Mutating a nanobody against the bacterial protein DMF54_14045

The target is DMF54_14045, a bacterial protein of the UPF0235 family. The sequence used here may be just one domain of it.

Target sequence: MELRVKVVPGASRSEIAGILGDRLKVRVAAPPEAGKANRALLDLLTTWLGVREVEIVAGHSAAKKTVRVRGLSSVPGWGDSEER

Starting nanobody, numbered sequentially along the chain: QVQLVESGGGLVQAGGSLRLSCAASGITFSNYDMAWYRQDPGKQRALVARIISGGGAIYDDSVKGRFTISRDNAKNTVHLQMNSLKPEDTAVYYCNAFDLRTTRAYWGQGTQVTVSS

Modelled complex:
């Protein structure tokens, strides 16, 4: 499956902050430069989803990214949760 | 203190069904994504299904269409309905709670599912 995410770097703690529409908002405790935020995002997603095959396929240099996750499928209702 | 207690495992013939239950205590259930993982002998735990607090679900491709994850926030329980069971589904199944704000995970002790041909 593909996940649409928005990454907020430089947070004090990594967290999954919520889903707005079809986009997962993620905060990472890593700076934006030198691929550090991207690495932190992928580590968080592997921990959250329990898989090892995750990769950024779009938006490597942007806050809005697309991540491919192999071997998993989502069902209708994805993106229904709102977080405060 | 977070506690997760699984039940509903057992021995079943191929093509049969089981319903796993996980009772959670010590957590505010709405702050967690809940999941079922499995562990095969000699392997790491692998995600079977995850349910988001809003009701969306993620499944391993091998169980999609056969397994259904559900949650009851009022009772602090999560369930895995396992239909059309195959011998390959034999494993220890673990309940998992993932804290979205701290990224901390909690685990149950596991329940054995054995599917005979």
């Amino acid at each position: 499956m593909e996940l649409r995410v928005k990454v907020v770097p430089g947070a004090s703690r990594s967290e999954i902050a919520g889903i707005l529409g079809d986009r997962l908002k993620v905060r990472v405790a890593a700076p934006p430069e030198a691929g550090k935020a991207n690495r932190a995002l992928l580590d968080l997603l592997t921990t959250w989803l329990g898989v090892r095959e995750v990769e950024i396929v779009a938006g490597h240099s942007a806050a809005k990214k697309t991540v491919r996750v192999r071997g998993l499928s989502s069902v209708p209702g994805w993106g229904d949760s709102e977080e405060r | 203190q977070v506690q997760l207690v699984e039940s509903g495992g057992g021995l079943v013939q191929a093509g049969g069904s089981l319903r796993l239950s996980c009772a959670a205590s010590g957590i505010t259930f709405s702050n967690y994504d809940m999941a079922w993982y499995r562990q095969d002998p000699g392997k790491q735990r692998a995600l079977v299904a995850r349910i988001i607090s809003g009701g969306g679900a993620i499944y391993d491709d091998s169980v999609k269409g056969r397994f259904t994850i559900s949650r009851d926030n009022a009772k602090n329980t999560v369930h895995l309905q396992m239909n059309s069971l195959k011998p390959e589904d034999t494993a220890v199944y673990y309940c998992n709670a993932f804290d979205l704000r701290t990224t901390r995970a909690y685990w149950g002790q596991g329940t054995q599912v054995t599917v005979s041909s």

The site on the target includes a helix bearing L44, T47, W48 and L49, the stretch from G71 to W78, and strand residues M1 and I16. The nanobody meets the helix with side chains from all three CDR loops and its framework. Binder A57, Y59 and D61 form backbone hydrogen bonds with target V75, S73 and G71, respectively, as binder L100 does with target I16.

Every structure and every effect on binding described here is computed, not measured. Each round mutates the current lead, the best nanobody so far.

What do A57S and L100F do to the starting nanobody?

Prediction: Expected affinity is about unchanged, and neither mutation is kept. In CDR2, S57 retains the backbone bond to target V75 and adds packing there. In CDR3, F100 bonds to and rests against target I16 as leucine does. Backbone bonds need no particular side chain, which may explain the tolerance.

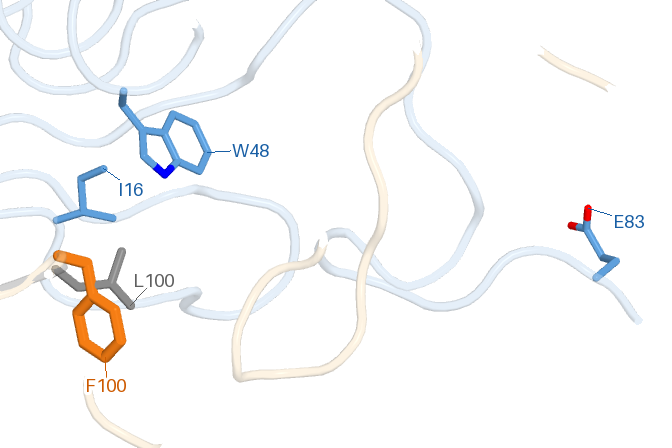
L100F near target I16 and W48, with the old side chain gray, the new one orange and target residues blue. Only one of the repeated predictions is pictured each time, with dashes for its possible hydrogen bonds; the text goes by what most predictions agree on, which may be fewer bonds.

What happens when CDR2 takes G54E and G56S?

Prediction: The nanobody is far less likely to bind, by the model, and has no reliable placement. In the current lead, G54 makes no steady contact and G56 only grazes target P76, G77 and W78, so contacts do not explain the loss. Glycine may permit a loop shape that one of the replacements resists.

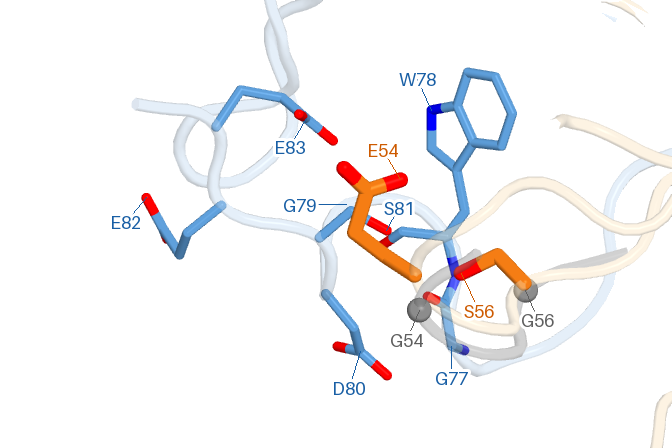
G56S and G54E, overlaid on the earlier pose, near target G77 through E83.

How does CDR3 respond to F98Y, L100I, T102S and T103F?

Prediction: The modelled interface deteriorates sharply, leaving no trustworthy pose. Beforehand, binder F98 lies against target T47 and W48, L100 against target I16, and T103 against target L44, while T102 skims target R13 and S14. Added bulk or altered branching could spoil this fit, but no single mutation can be blamed.

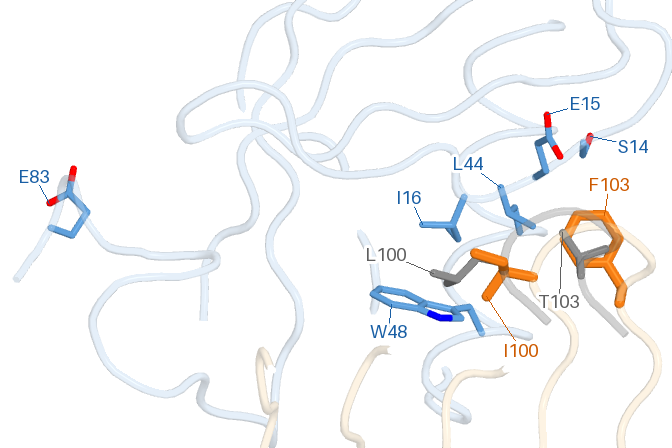
T103F and L100I with target S14, I16, L44 and W48.

What comes of placing leucines in CDR2 and CDR3 with I52L and F98L?

Prediction: The variant is predicted to bind much more weakly, and its position is uncertain. Binder I52 normally touches target W78, and F98 covers target T47 and W48. Leucine keeps both positions hydrophobic, but may be a poor substitute for a broad aromatic ring against the helix.

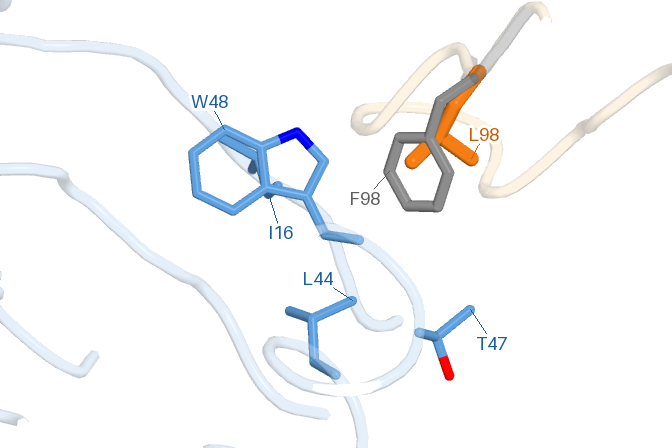
F98L, overlaid on the earlier pose, with target I16, L44, T47 and W48.

How do I52F, G56N, I58L and T103N fare together?

Prediction: They are computed to be strongly unfavorable, with no dependable complex. In the current lead, I58 nestles among target M1, L72 and W78, and I52 shares that tryptophan. Reshaping both could disturb this hydrophobic cluster, though the mutations at lightly engaged G56 and at T103, against target L44, may contribute.

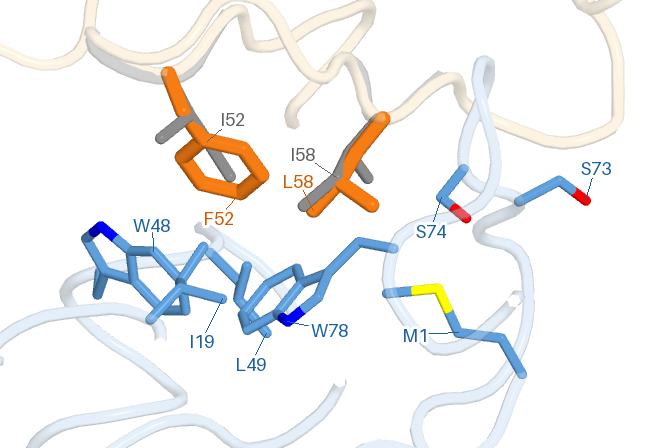
I58L and I52F with target M1, W48, L49 and W78.

What about A57Q with L100W?

Prediction: The pair is expected to reduce affinity greatly, and no clear pose emerges. The original residues make backbone bonds to target V75 and I16. Since phenylalanine is tolerated at binder position 100, the larger tryptophan may exceed the available room, although glutamine's effect is not separated.

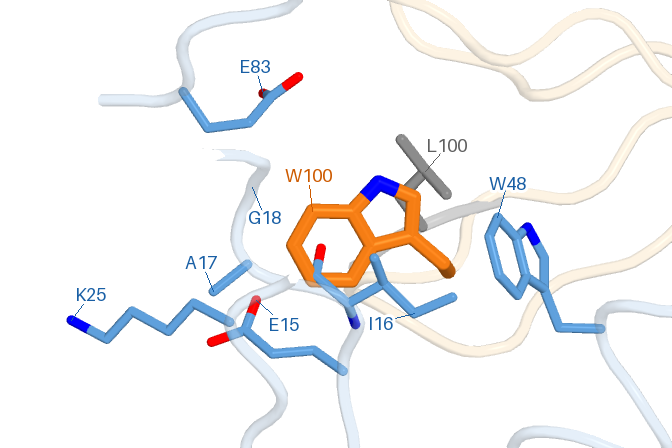
L100W, overlaid on the earlier pose, with target E15, I16 and W48.

What follows from G56D and R101Y at the rim of the interface?

Prediction: Binding becomes far less likely, by the model, which cannot settle on an arrangement. Binder G56 only brushes target P76 through W78, and R101 brushes target R13 through E15. The mutations make the nanobody more negative, but such faint contacts offer no clear explanation.

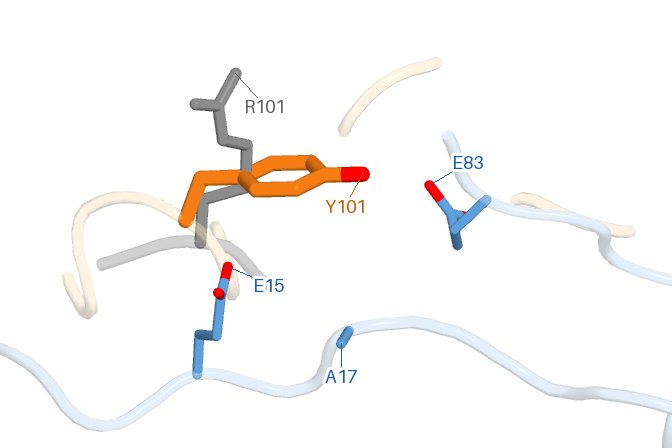
R101Y, overlaid on the earlier pose, with target E15, A17 and E83.

How does the nanobody take R50G and L100I?

Prediction: Much weaker binding is predicted, without a credible pose. R50 in CDR2 lies against target W48 and hydrogen-bonds to its backbone, and glycine has no side chain for either job. Isoleucine also moves a branch closer to the backbone that pairs with target I16, another possible cost.

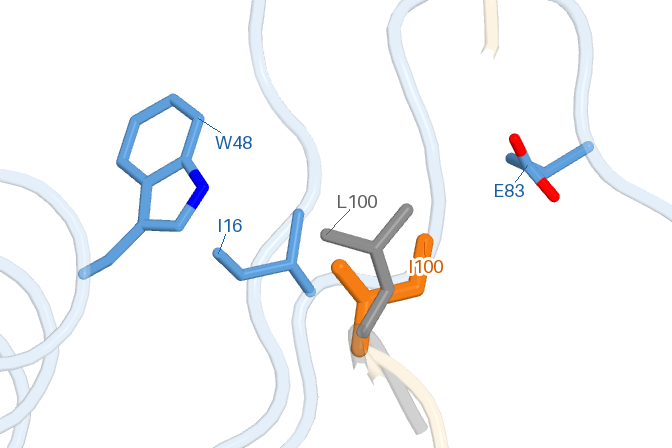
L100I, overlaid on the earlier pose, with target I16 and W48.

What is the effect of D33S, R50E, Y59D and F98M?

Prediction: This round is computed to be highly unfavorable, and the docking is unresolved. Binder D33 in CDR1, R50 and F98 all engage target W48, so changing them together probably dismantles its surroundings. Y59D also removes a ring that rests on target V75.

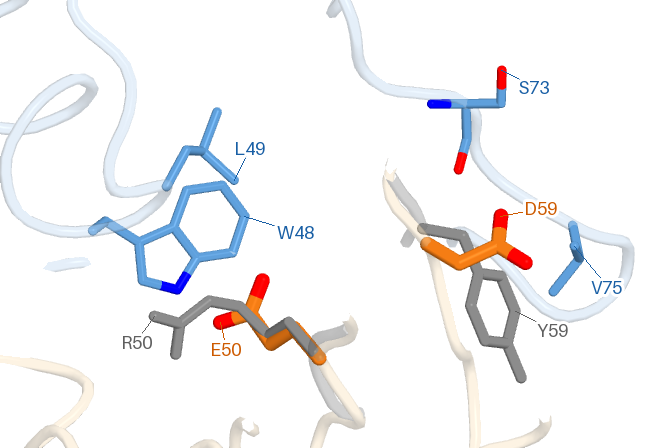
R50E and Y59D, overlaid on the earlier pose, with target W48, L49, S73 and V75.

Where do R50K, I52L, G56N and L100N take the design?

Prediction: It is predicted to bind more tightly and becomes the current lead, with all four mutations carried forward. Binder K50 preserves arginine's packing on target W48 and the bond to its backbone, while L52 shifts from target W78 to W48. Binder N56 lightly touches target I19, V75 and P76, and N100 keeps both backbone bond and packing with target I16. Fuller enclosure of target W48 may help, but no mutation is tested alone.

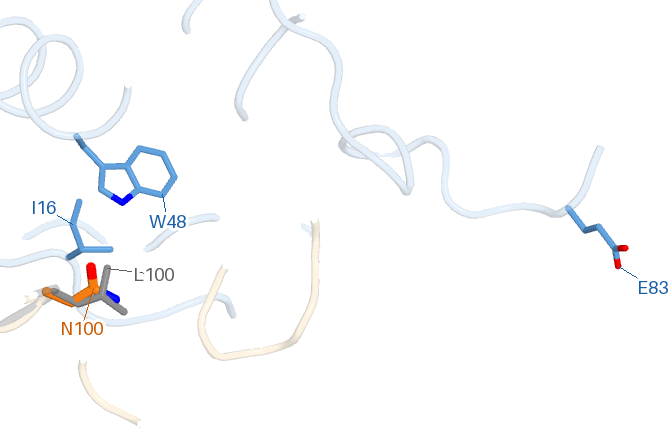
L100N with target I16, W48 and E83.

What do K50R, N56D, Y59R and N100Q bring?

Prediction: The modelled interface deteriorates and the pose changes, so the current lead stays. Binder R50 still holds target W48, D56 packs against target I19 and bonds to its backbone, and Q100 touches target I16 and W48. However, R59 loses the backbone bond to target S73 and the packing on target V75, and Q100 bonds to target I16 through its side chain instead of its backbone. Lost backbone pairing may outweigh the new contacts.

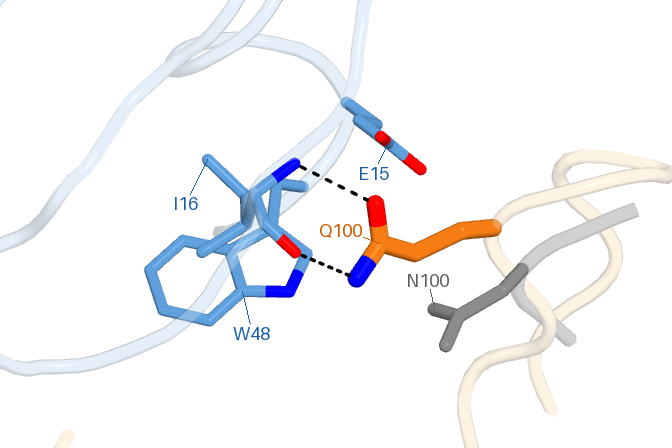
N100Q, with the old binder overlaid on the new pose, near target E15, I16 and W48.

What if two alanines grow, through A57M and A105L?

Prediction: The mutations are expected to enhance affinity, and both join the current lead. M57 keeps its backbone bond to target V75 and now packs against it. In CDR3, L105 reaches target T47, where alanine has no steady contact. Elsewhere, binder N56, I58 and F98 gain packing on target I19, W48 and I16, respectively. The added hydrophobic surface plausibly seats the nanobody more snugly, though either mutation could be responsible.

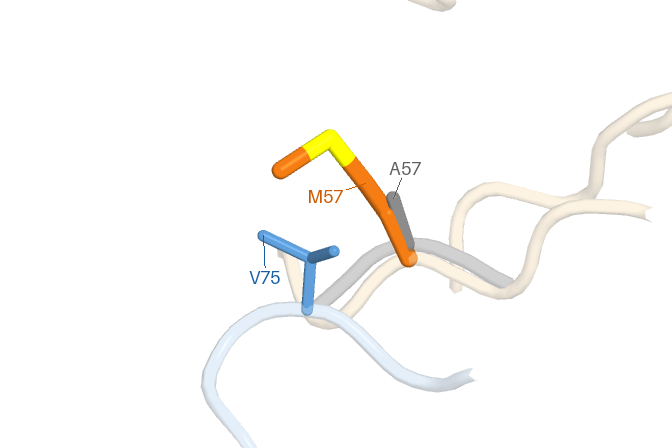
A57M with target V75.

How do R101N and L105V affect CDR3?

Prediction: By the model, this variant is far less likely to bind and cannot be placed reliably. In the current lead, the backbone of R101 bonds to target R13, despite their neighboring positive charges. Asparagine removes that repulsion but might alter the loop, while the shorter valine may fall short of target T47.

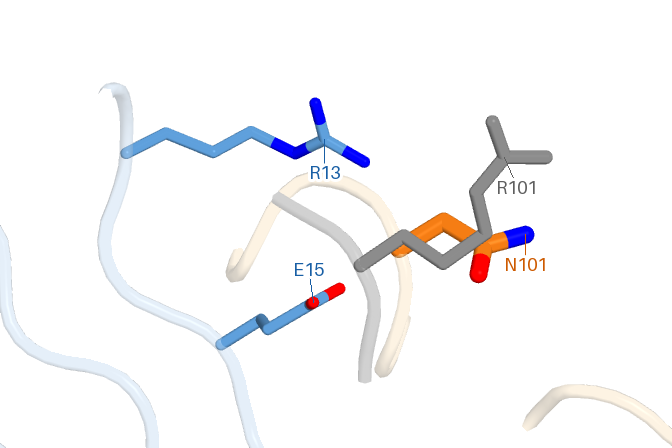
R101N, overlaid on the earlier pose, with target R13 and E15.

What results from the asparagines of T103N and L105N?

Prediction: Weaker binding is predicted. Binder N103 stays against target L44 and trades target S14 for E15. Binder N105 replaces packing on target T47 with a hydrogen bond to its backbone, and I58 loses touch with target W48. The polar bond apparently does not repay the lost packing.

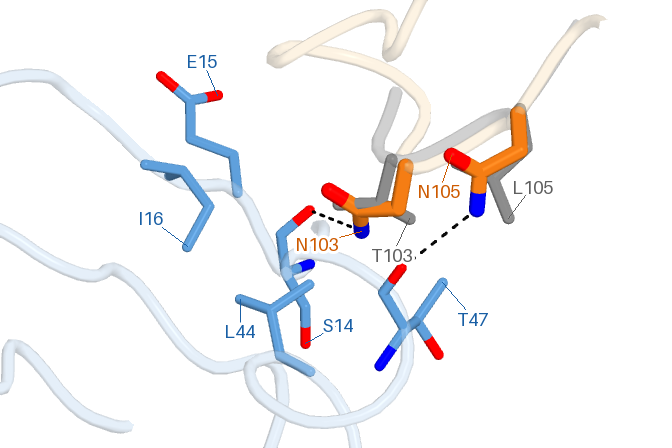
T103N and L105N with target S14, E15, L44 and T47.

How do N56M and R101H compare with the current lead?

Prediction: The computed effect is about neutral, and neither is kept. Binder M56 lies against target I19 as asparagine does. Binder H101 keeps the backbone bond to target R13, sheds the charge conflict and bonds to target E15, but I58 loses its contact with target W48. Gains and losses may cancel.

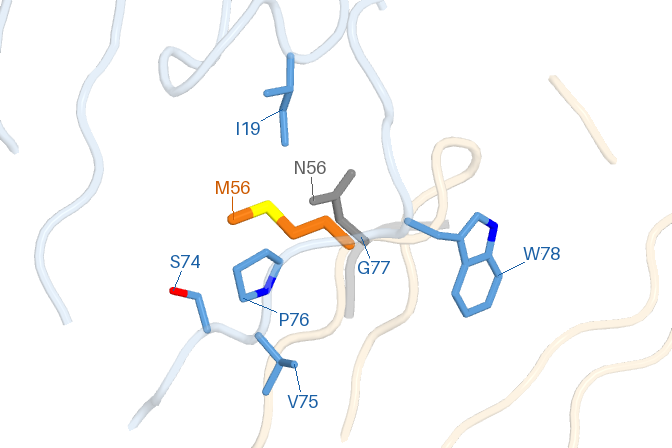
N56M with target I19 and S74 through W78.

What happens with D33M, N56Y, I58L and N100T?

Prediction: Expected affinity falls steeply, and no convincing pose remains. Methionine cannot reproduce the hydrogen bond from binder D33 to target W48, and leucine may fit differently from I58 among target M1, W48, L72 and W78. The other mutations alter residues facing target I19 and I16, so the cause stays open.

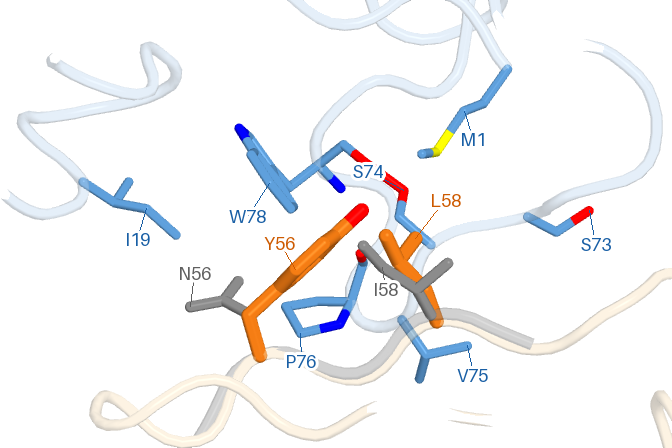
I58L and N56Y, overlaid on the earlier pose, with target M1, I19, V75 and W78.

How does the set D33L, N56Y, F98W and T103Q perform?

Prediction: It is computed to be strongly unfavorable, despite new contacts. Binder L33 packs against target I16 and W48, Y56 adds a hydrogen bond to target S74, W98 joins Q103 on target L44, and G54 pairs with the backbone of target W78. Lost are the hydrogen bond from binder D33 to target W48, the backbone bonds from N100 and R101 to target I16 and R13, and the packing of binder Y37 on target G50. These particular interactions seem to matter more than extra packing.

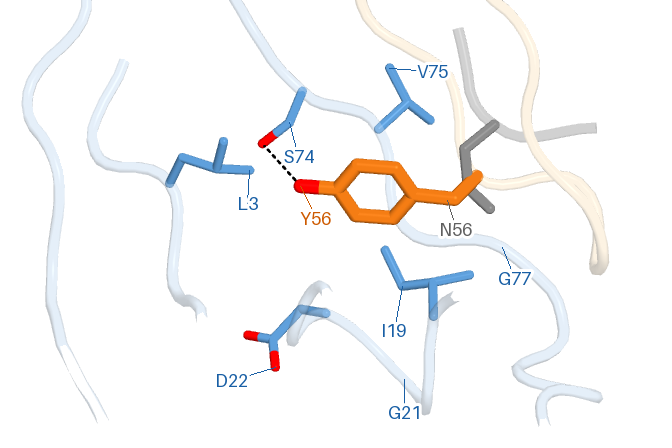
N56Y with target I19, S74 and V75.

What do K50F, L52R, Y59M and R101E do?

Prediction: The modelled interface deteriorates severely, with no well-defined complex. Phenylalanine cannot supply the bond from binder K50 to the backbone of target W48, and R52 puts a charge where leucine meets that tryptophan. Losing the ring against target V75 or reversing the charge beside target R13 may also matter.

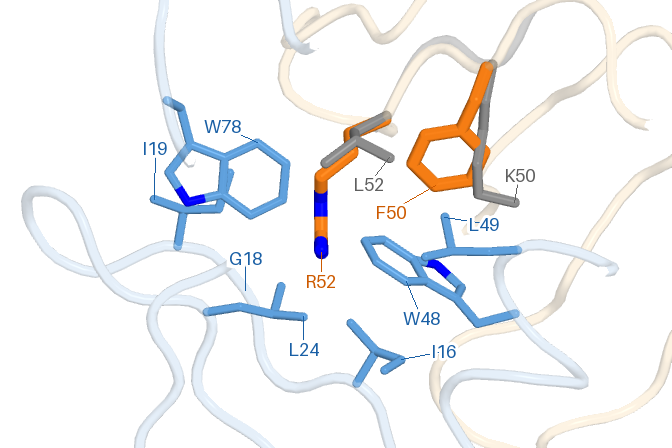
K50F and L52R, overlaid on the earlier pose, with target I19, W48, L49 and W78.

What is the outcome of N100L with L105Y?

Prediction: The nanobody is predicted to bind far more weakly, and its placement is doubtful. Leucine at binder position 100 fits against target I16 in the starting design, so suspicion falls on tyrosine, which may be too bulky beside target T47. The pair does not isolate that effect.

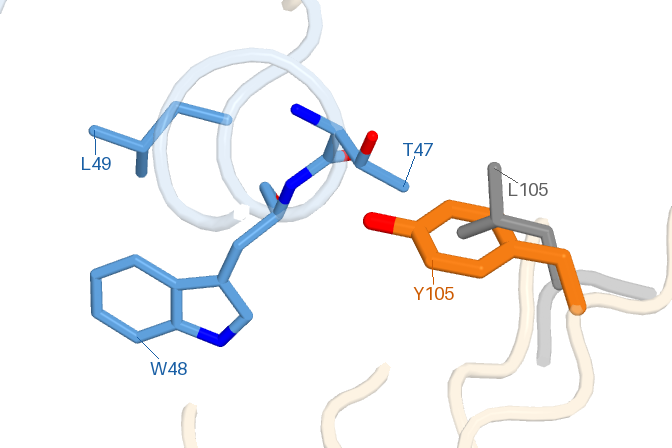
L105Y, overlaid on the earlier pose, with target T47, W48 and L49.

The best design overall carries R50K, I52L, G56N, A57M, L100N and A105L. By the model, it is far more likely to bind than the starting nanobody, and its interface is predicted with confidence.

Final sequence: QVQLVESGGGLVQAGGSLRLSCAASGITFSNYDMAWYRQDPGKQRALVAKILSGGNMIYDDSVKGRFTISRDNAKNTVHLQMNSLKPEDTAVYYCNAFDNRTTRLYWGQGTQVTVSS

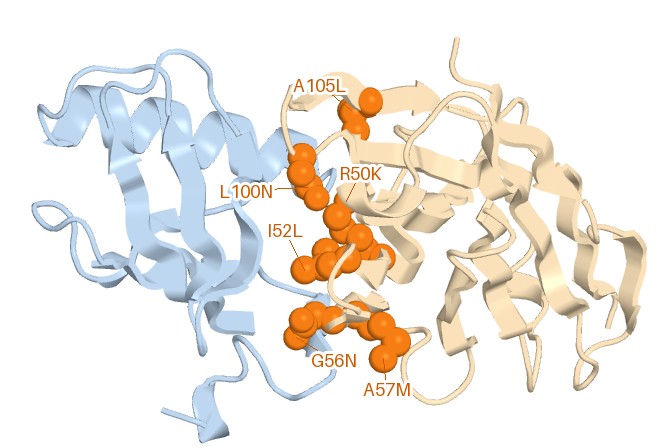
The final complex, with the target pale blue, the binder pale orange and side chains that differ from the start as orange spheres.

What does this target want from a binder?

The predictions favor surrounding target W48 with a hydrogen-bonding aspartate at binder position 33, lysine or arginine at 50, aliphatic side chains at 52 and 58, and phenylalanine at 98. They also favor backbone pairing from binder positions 57, 59, 61 and 100 to target V75, S73, G71 and I16. Binder M57 and Y59 add packing on target V75, L105 covers target T47, and T103 meets target L44. Framework residues Y37, L47, D61 and K64 make contact too, but are never varied.

Binder position 100 accommodates leucine, phenylalanine or asparagine in at least one setting, 56 accommodates glycine, asparagine or methionine, and 101 arginine or histidine. The predictions disfavor combinations that replace binder D33, I58, Y59, F98 or T103, remove the positive side chain at 50, or exchange L105 for valine, asparagine or tyrosine. Because mutations always come in groups, these preferences are inferences, but they point toward adding hydrophobic contact while preserving the backbone pairing and the hydrogen bonds to target W48.